# Substitutions in a minibinder against a bacterial peroxiredoxin

The binder covers a surface of loops and short helical stretches on a bacterial thioredoxin-dependent peroxiredoxin, where exposed aromatic and aliphatic side chains surround a small polar patch. The binder has 71 residues and forms two helices. None of the designs described here has been made or assayed, and all structures and binding effects are predictions.

Target sequence: MGSAFVVTTQTHQPIININEEVAVAVQEVAKEIAVGDAAPDFTLKDQDQKDVTLSSFKGKKNVVLAFYPLDWSPVCTGENKCLTDDFPKFDQMNAVVFGISTDSFFSHKAWADSLGLKQQLLADFNREVVKKYGLYFEPLNCGKRATVIVDKNGKVAYVKVQEIKVARDDKDILDALKKLN

Starting binder: SEEEKMRIFMKAAREFMRLMRQLMRKLREVLEGDDDDSEEEKRKKARKILRQMIMLIQDFARLGAFLFLFF

Backbone model:
């Protein structure tokens, strides 16, 4: 660490620790969400431009957040059709299911209508929620494929993060919800 | 396959163009419609529609990147 070395680096930067300031900036990218965490709150618009606030379900329902990379792809299409088919099962378990992607609510509306989807699709267009949950997929500027269940106390009760090409299985979600009830 | 990717892309393109045409009609109505609005109100409405058009362009660009650049 000698003073001569420090003087040289300071003339053109960086100091020794770029270090704490850079590390702090990197650390403010949220870590991946984990079971037991308080779920970060949000308000996002669904495909009909209605606001949905996560904390509004506290004390009322378990919330399934089905994060997916983008509308229109074959894998995401199949998954969201399955969520629609299982929609009555989630309702019977006193749960609500939201698809979440970084597509606009315009894309969500056109896609949901074309497929007859029943679940609300939430538009995280500014990547705020995927970043708060540590689920941001930088190469495509989108969200990872992940399932997060928030219980009635606002706590994360289930997390499953999958590779983008691997489809979600609703059985895993339904099994996790059974353990909460 | 590359053929399936193109089919998906073209289906999405038709929907995005339909939505874009709707937004263009709304923009035309704001700019050419009844003049009860001030010039500032017209600009405010136009900026909102332009932001919505930009949202559609970004959606479509990301789909293209996903299908042809990433996979």
């Amino acid at each position: 660490m000698g003073s001569a070395f420090v003087v040289t680096t300071q003339t053109h930067q960086p100091i020794i620790n770029i270090n704490e300031e850079v590390a702090v900036a990197v650390q403010e990218v949220a870590k991946e969400i984990a079971v037991g965490d308080a779920a970060p709150d949000f308000t996002l618009k669904d495909q009909d431009q209605k606001d949905v606030t996560l904390s509004s379900f506290k004390g009322k329902k378990n919330v399934v957040l089905a994060f997916y990379p983008l509308d229109w792809s074959p894998v995401c299409t199949g998954e969201n059709k399955c969520l629609t088919d299982d929609f009555p099962k989630f309702d019977q378990m006193n749960a609500v299911v939201f698809g979440i992607s970084t597509d606009s609510f315009f894309s969500h509306k056109a896609w949901a209508d074309s497929l007859g989807l029943k679940q609300q699709l939430l538009a995280d267009f500014n990547r705020e929620v995927v970043k708060k949950y540590g689920l941001y997929f930088e190469p495509l500027n989108c969200g990872k494929r992940a399932t997060v269940i928030v219980d009635k106390n606002g706590k994360v009760a289930y997390v499953k993060v999958q590779e983008i090409k691997v489809a979600r299985d609703d059985k895993d979600i339904l099994d996790a919800l059974k353990k909460l009830n | 396959s590359e053929e399936e990717k193109m089919r998906i892309f073209m289906k999405a393109a038709r929907e995005f163009m339909r939505l874009m045409r709707q937004l263009m009609r709304k923009l035309r109505e704001v700019l050419e419609g009844d003049d009860d609005d001030s010039e500032e109100e017209k600009r405010k409405k136009a900026r909102k529609i332009l932001r919505q058009m930009i949202m559609l362009i970004q959606d479509f660009a990301r789909l293209g990147a996903f299908l042809f650049l990433f996979f």

Helix 1 of the binder lies against target W72, P74, F106 and S107. Helix 2 runs from target F106 and F125, across D103 and S104, to L70 and L140, and the binder's tail reaches target F137 and K165. Each candidate is compared with the parent sequence, the best design up to that point.

## D59→F

Binder D59, in helix 2, hydrogen-bonds to the backbone and side chain of target S104 and touches target S107, but lies near the like charge of target D103. All told, the D59→F variant is predicted to bind the target more weakly and is discarded. It has no reliably modelled binding mode. Phenylalanine removes the charge repulsion, but its bulk and the loss of hydrogen bonding probably cost more.

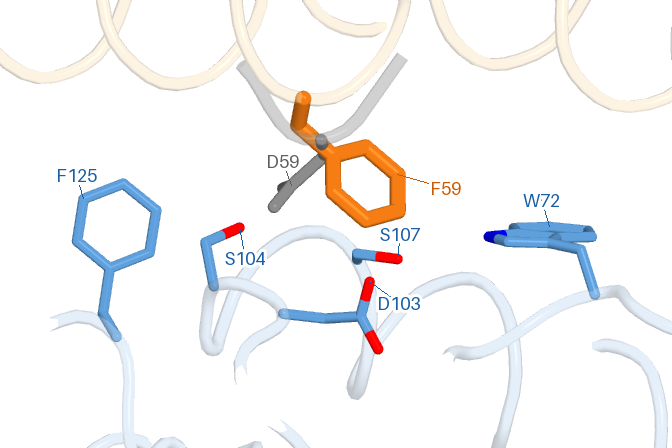
D59→F laid onto the parent's pose, with the old side chain in gray, the new one in orange and target W72, D103, S104, S107 and F125 in blue. Each close-up shows one of several predicted models, with close polar atoms joined by dashes; the description keeps to bonds found in a majority of the models.

## M55→R + D59→E + F70→I

Binder M55, in helix 2, rests on target S104, F105 and F125. Binder D59 bonds to target S104, and the tail's F70 covers target F137 and L140. Predicted affinity is compromised, so the parent sequence stays. The variant cannot be placed with confidence. Altered nonpolar packing or an overlong acid at position 59 could each contribute.

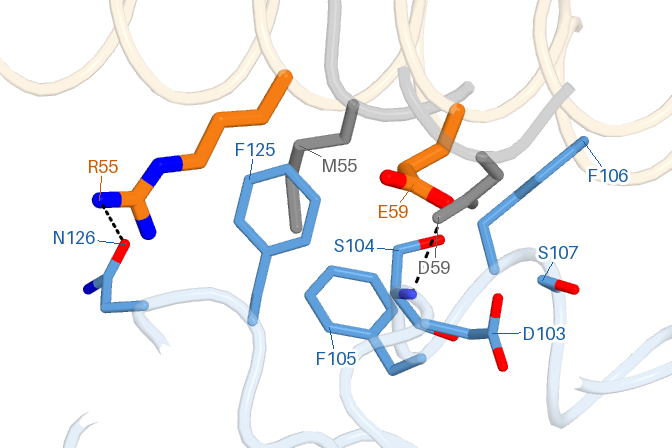
D59→E and M55→R near target D103, S104, F105 and F125.

## L56→I + F66→Y

In helix 2, binder L56 touches target F106, while binder F66 meets target L70, S73 and L140. With L56→I + F66→Y, the modelled interaction is greatly reinforced, and this candidate becomes the parent sequence. I56 still meets target F106, Y66 keeps target L70 and S73, and binder R62 gains a salt bridge to target D103. The helix may seat better, although neither substitution can be credited alone.

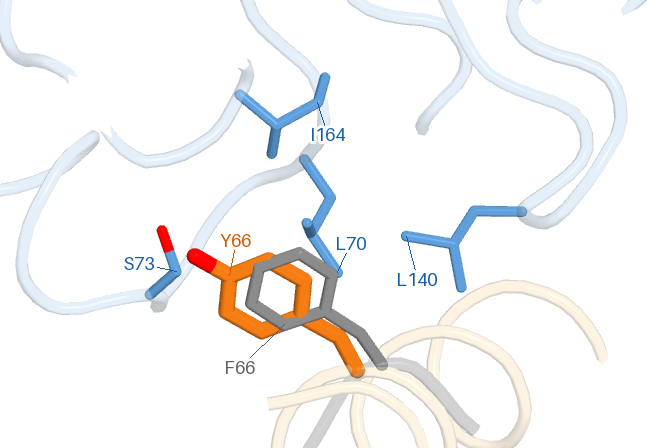
F66→Y beside target L70, S73, L140 and I164.

## L63→R + Y66→M

Binder L63, in helix 2, lies against target L70 and W72, and binder Y66 against target L70 and S73. According to the prediction, the pair makes the binder worse at holding the target, and it is dropped. R63 keeps the leucine's partners, adding a hydrogen bond to the backbone of target D71 and a salt bridge to target D103. M66 touches target L70, L140 and C142, and binder I8 reaches target S73. These additions may not repay the cost of burying a charge or losing an aromatic ring.

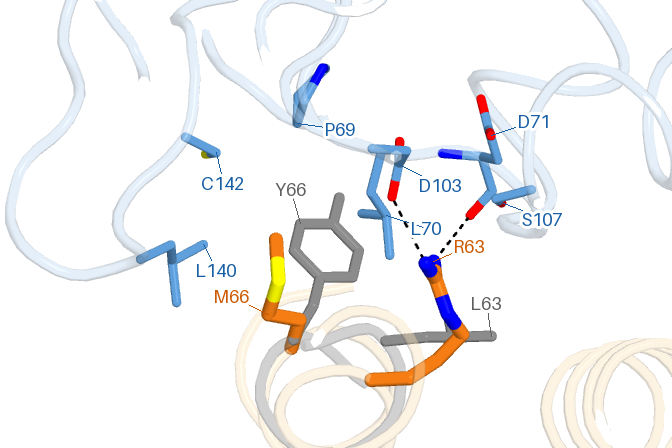
L63→R and Y66→M, with the old binder laid onto the new pose, near target L70, D71, D103, L140 and C142.

## Q52→D + F71→P

Binder Q52, in helix 2, touches target F106, and the terminal F71 rests on target I164 and K165. All told, this variant is expected to bind more strongly, and both substitutions are kept. D52 stays on target F106. The backbone of P71 hydrogen-bonds to target K165, which binder Y66 and F70 now also touch. Proline may settle the tail around this lysine, though D52 could share in the gain.

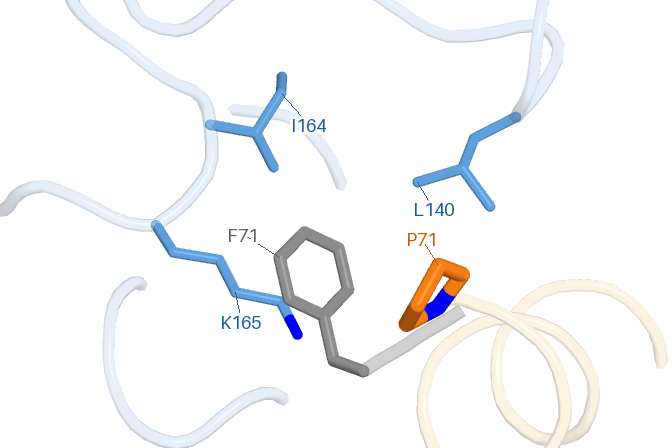
F71→P near target L140, I164 and K165.

## M55→Q + I56→L

Binder M55 sits against target S104, F105 and F125, and its neighbor I56 against target F106. Computed affinity is severely compromised, and the parent sequence stands. No dependable complex emerges. A polar amide may suit the target's aromatic rings poorly, and restoring leucine may undo part of the earlier gain.

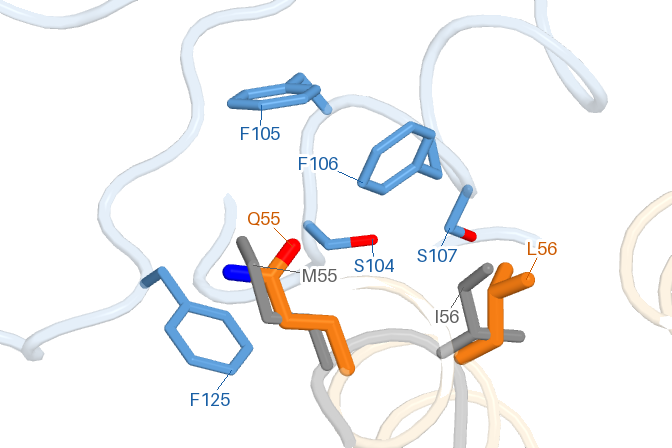
M55→Q and I56→L beside target S104, F105, F106 and F125.

## R62→W

Binder R62, in helix 2, hydrogen-bonds to target T102 and pairs with target D103, close to the positive charge of target R127. With R62→W, the predicted strength of the interaction is essentially undisturbed, and arginine is retained. W62 leans on target L140 and N141, while binder L63 loses target L70. New packing and relief from repulsion plausibly offset the lost contacts.

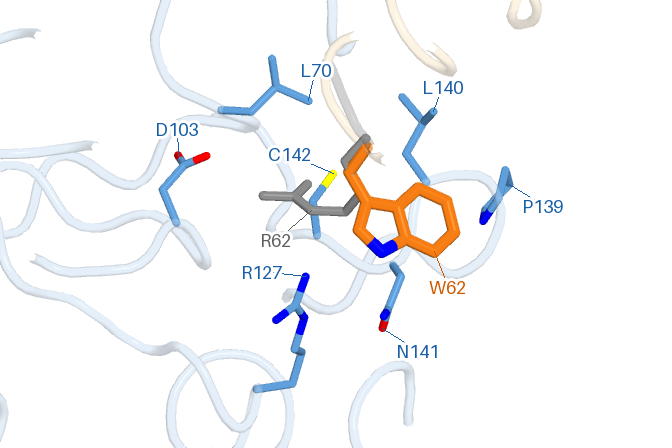
R62→W among target D103, R127, L140 and N141.

## E15→A

Binder E15, in helix 1, touches target W72 and A110. According to the prediction, E15→A makes the binder better at holding the target, and it is carried forward. A15 touches only target W72. Alanine favors a helix and probably avoids the cost of keeping a charge beside this nonpolar surface.

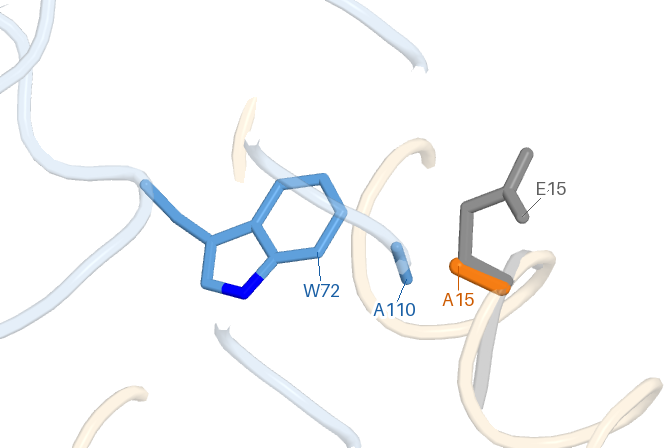
E15→A next to target W72 and A110.

## D52→Q + D59→R + L63→R

Along helix 2, binder D52 meets target F106, D59 bonds to target S104, and L63 covers target L70 and W72. Overall, the variant is predicted to bind far more weakly and is set aside. Its position on the target is unresolved. Two long cationic side chains probably fit poorly where a short acid and a leucine sit in the parent.

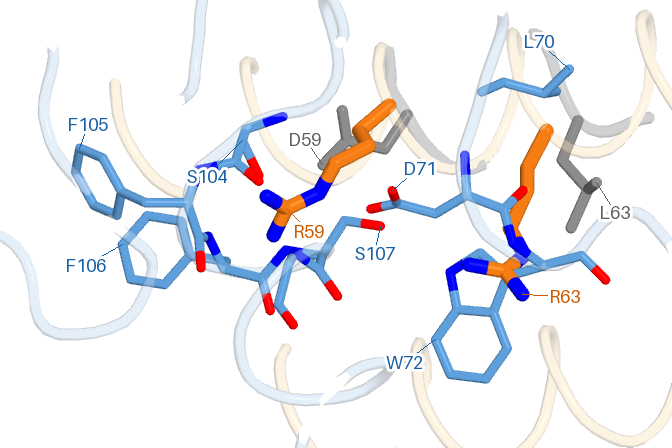
D59→R and L63→R laid onto the parent's pose, near target L70, W72, S104 and S107.

## A13→G + M20→I + I54→L

Binder A13 and M20 in helix 1, and I54 in helix 2, make no persistent contact with the target. Predicted affinity is improved, and all three substitutions enter the parent sequence. The new residues also stay off the target, although binder R62 gains a hydrogen bond to the backbone of target L140. Direct contacts at the substituted positions do not explain the result; a shift in packing between the helices is one possibility.

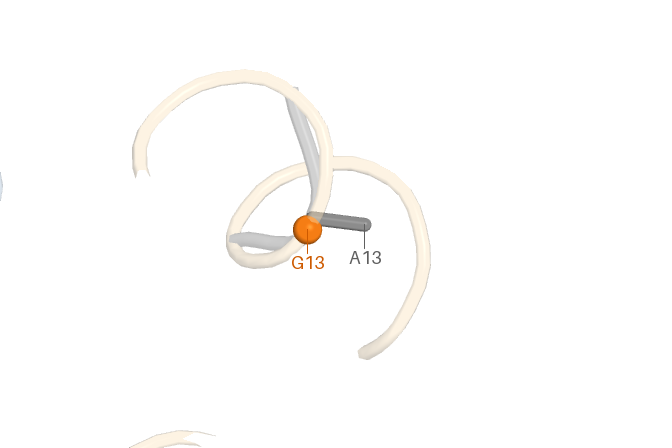
A13→G, with no target residue close enough to be drawn.

## A12→Q + L63→Q

Binder A12, in helix 1, and L63 both touch target W72, and L63 also meets target L70. Owing to these substitutions, the modelled interaction is undermined, and neither is kept. Q12 remains on target W72. Q63 trades nonpolar packing for hydrogen bonds to target D103 and S107, and binder R62 loses its bond to target L140. As with arginine at position 63, polar bonds seem a poor exchange for leucine, though Q12 may also contribute.

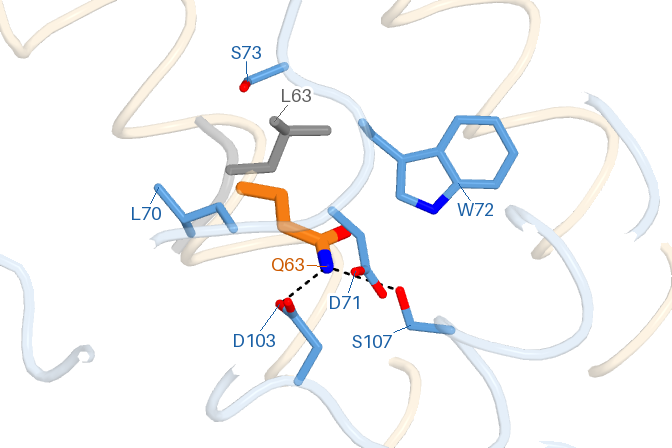
L63→Q among target L70, W72, D103 and S107.

## A12→T + D59→I + L63→M

Binder A12 and L63 adjoin target W72, L63 also touches target L70, and D59 bonds to target S104. The prediction makes this candidate much worse at holding the target, so the parent sequence is unchanged. No trustworthy arrangement is obtained. An isoleucine side chain cannot form the aspartate's hydrogen bonds, a likely cause that cannot be separated from the other two changes.

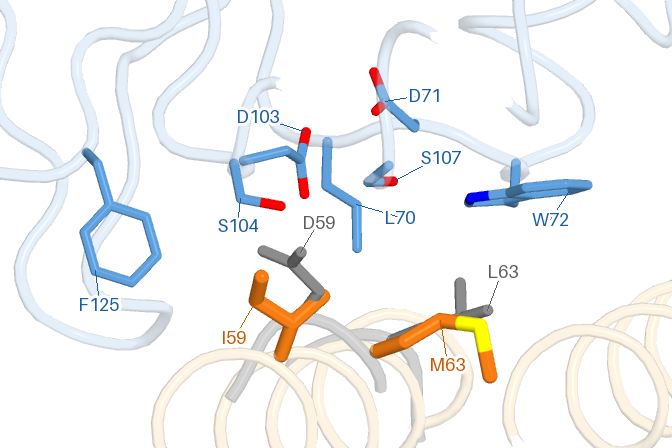
D59→I and L63→M laid onto the parent's pose, near target L70, W72, D103 and S104.

## F16→Y + I56→F

Binder F16, in helix 1, lies against target W72 and S107, and binder I56 against target F106. All told, the variant is computed to bind far more weakly and is not retained. Its contacts are too uncertain to describe. Both side chains grow, which may crowd a closely fitted part of the interface.

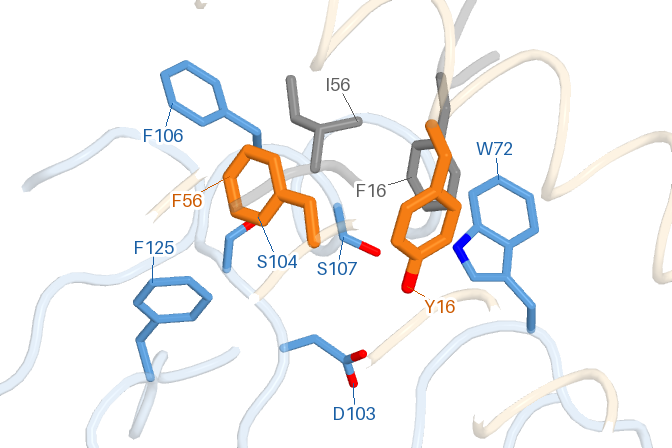
F16→Y and I56→F near target W72, F106 and S107.

## L19→V + Y66→F

Binder L19, in helix 1, touches target F106, while binder Y66 meets target L70, S73, L140 and K165. Expected affinity is about unaltered, and the parent sequence stays. V19 still reaches target F106, and F66 keeps every partner except target K165. The tyrosine hydroxyl thus appears dispensable, which hints that I56 matters more in the earlier L56→I + F66→Y pair.

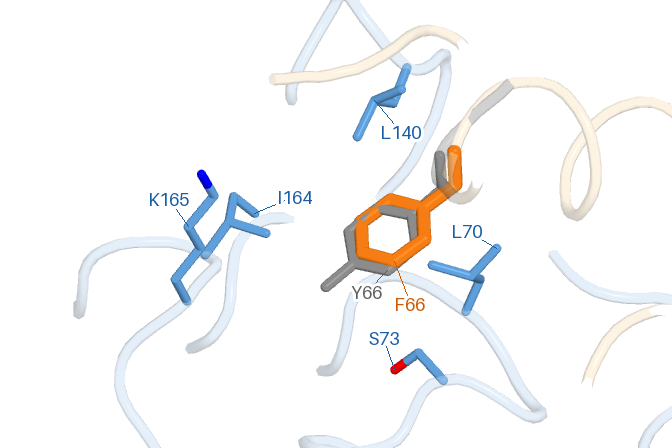
Y66→F beside target L70, S73, L140 and K165.

## I8→L + P71→D

Binder I8, in helix 1, touches target W72 and P74, and the backbone of binder P71 bonds to target K165. With both substitutions, the predicted interaction is largely undisturbed, and neither is adopted. L8 keeps only target P74, which binder E4 now also touches. Binder D71 preserves the bond to target K165, suggesting that this backbone contact does not require proline.

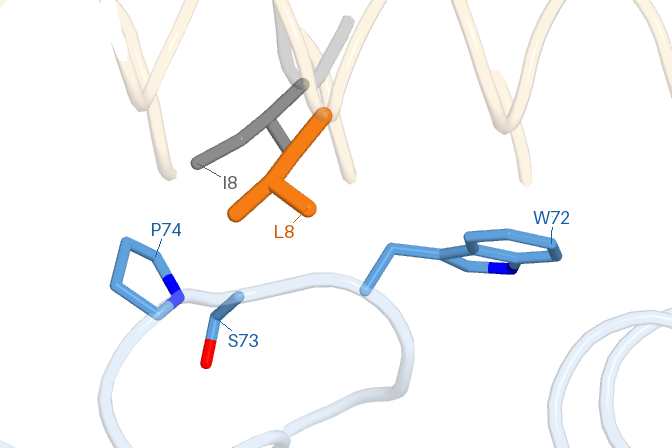
I8→L near target W72, S73 and P74.

## The final design and what the target favors

The best design carries A13→G + E15→A + M20→I + Q52→D + I54→L + L56→I + F66→Y + F71→P. It is predicted to bind far more strongly than the starting binder, and its interface is modelled with confidence.

Final binder: SEEEKMRIFMKAGRAFMRLIRQLMRKLREVLEGDDDDSEEEKRKKARKILRDMLMIIQDFARLGAYLFLFP

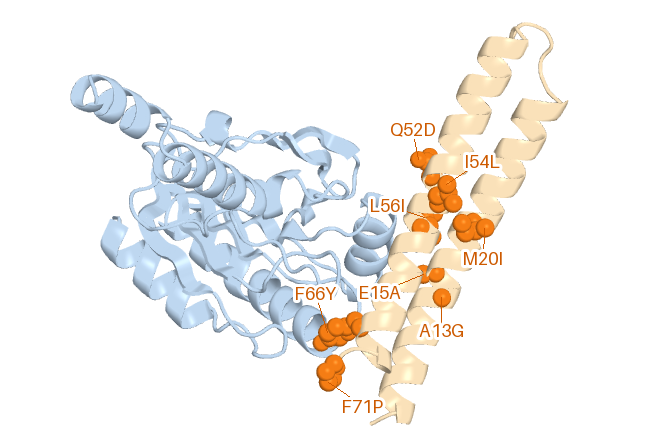
The final complex, with the target in pale blue, the binder in pale orange and side chains that differ from the start as orange spheres.

The predictions favor a small polar center enclosed by closely fitted nonpolar side chains. At the center, binder position 59 is best served by aspartate, which hydrogen-bonds to target S104; every candidate that replaces it fares worse. Binder R62 pairs with target D103, although tryptophan does about as well through different contacts.

Around target W72, the predictions favor alanine at binder position 15, together with A12, F16 and L63. Binder M55 and I56 supply nonpolar packing for target F105, F106 and F125. Either tyrosine or phenylalanine serves at binder position 66 against target L70, while the tail places F70 on target F137 and L140 and bonds to target K165 through its backbone. Similar aliphatic residues appear tolerated at binder positions 8 and 19.

Besides replacing D59, the changes to avoid are polar or charged residues at binder positions 55 and 63, even when they add hydrogen bonds, and extra bulk at positions 12, 16 and 56. These latter cautions rest on combined substitutions, so the share of each position remains an inference.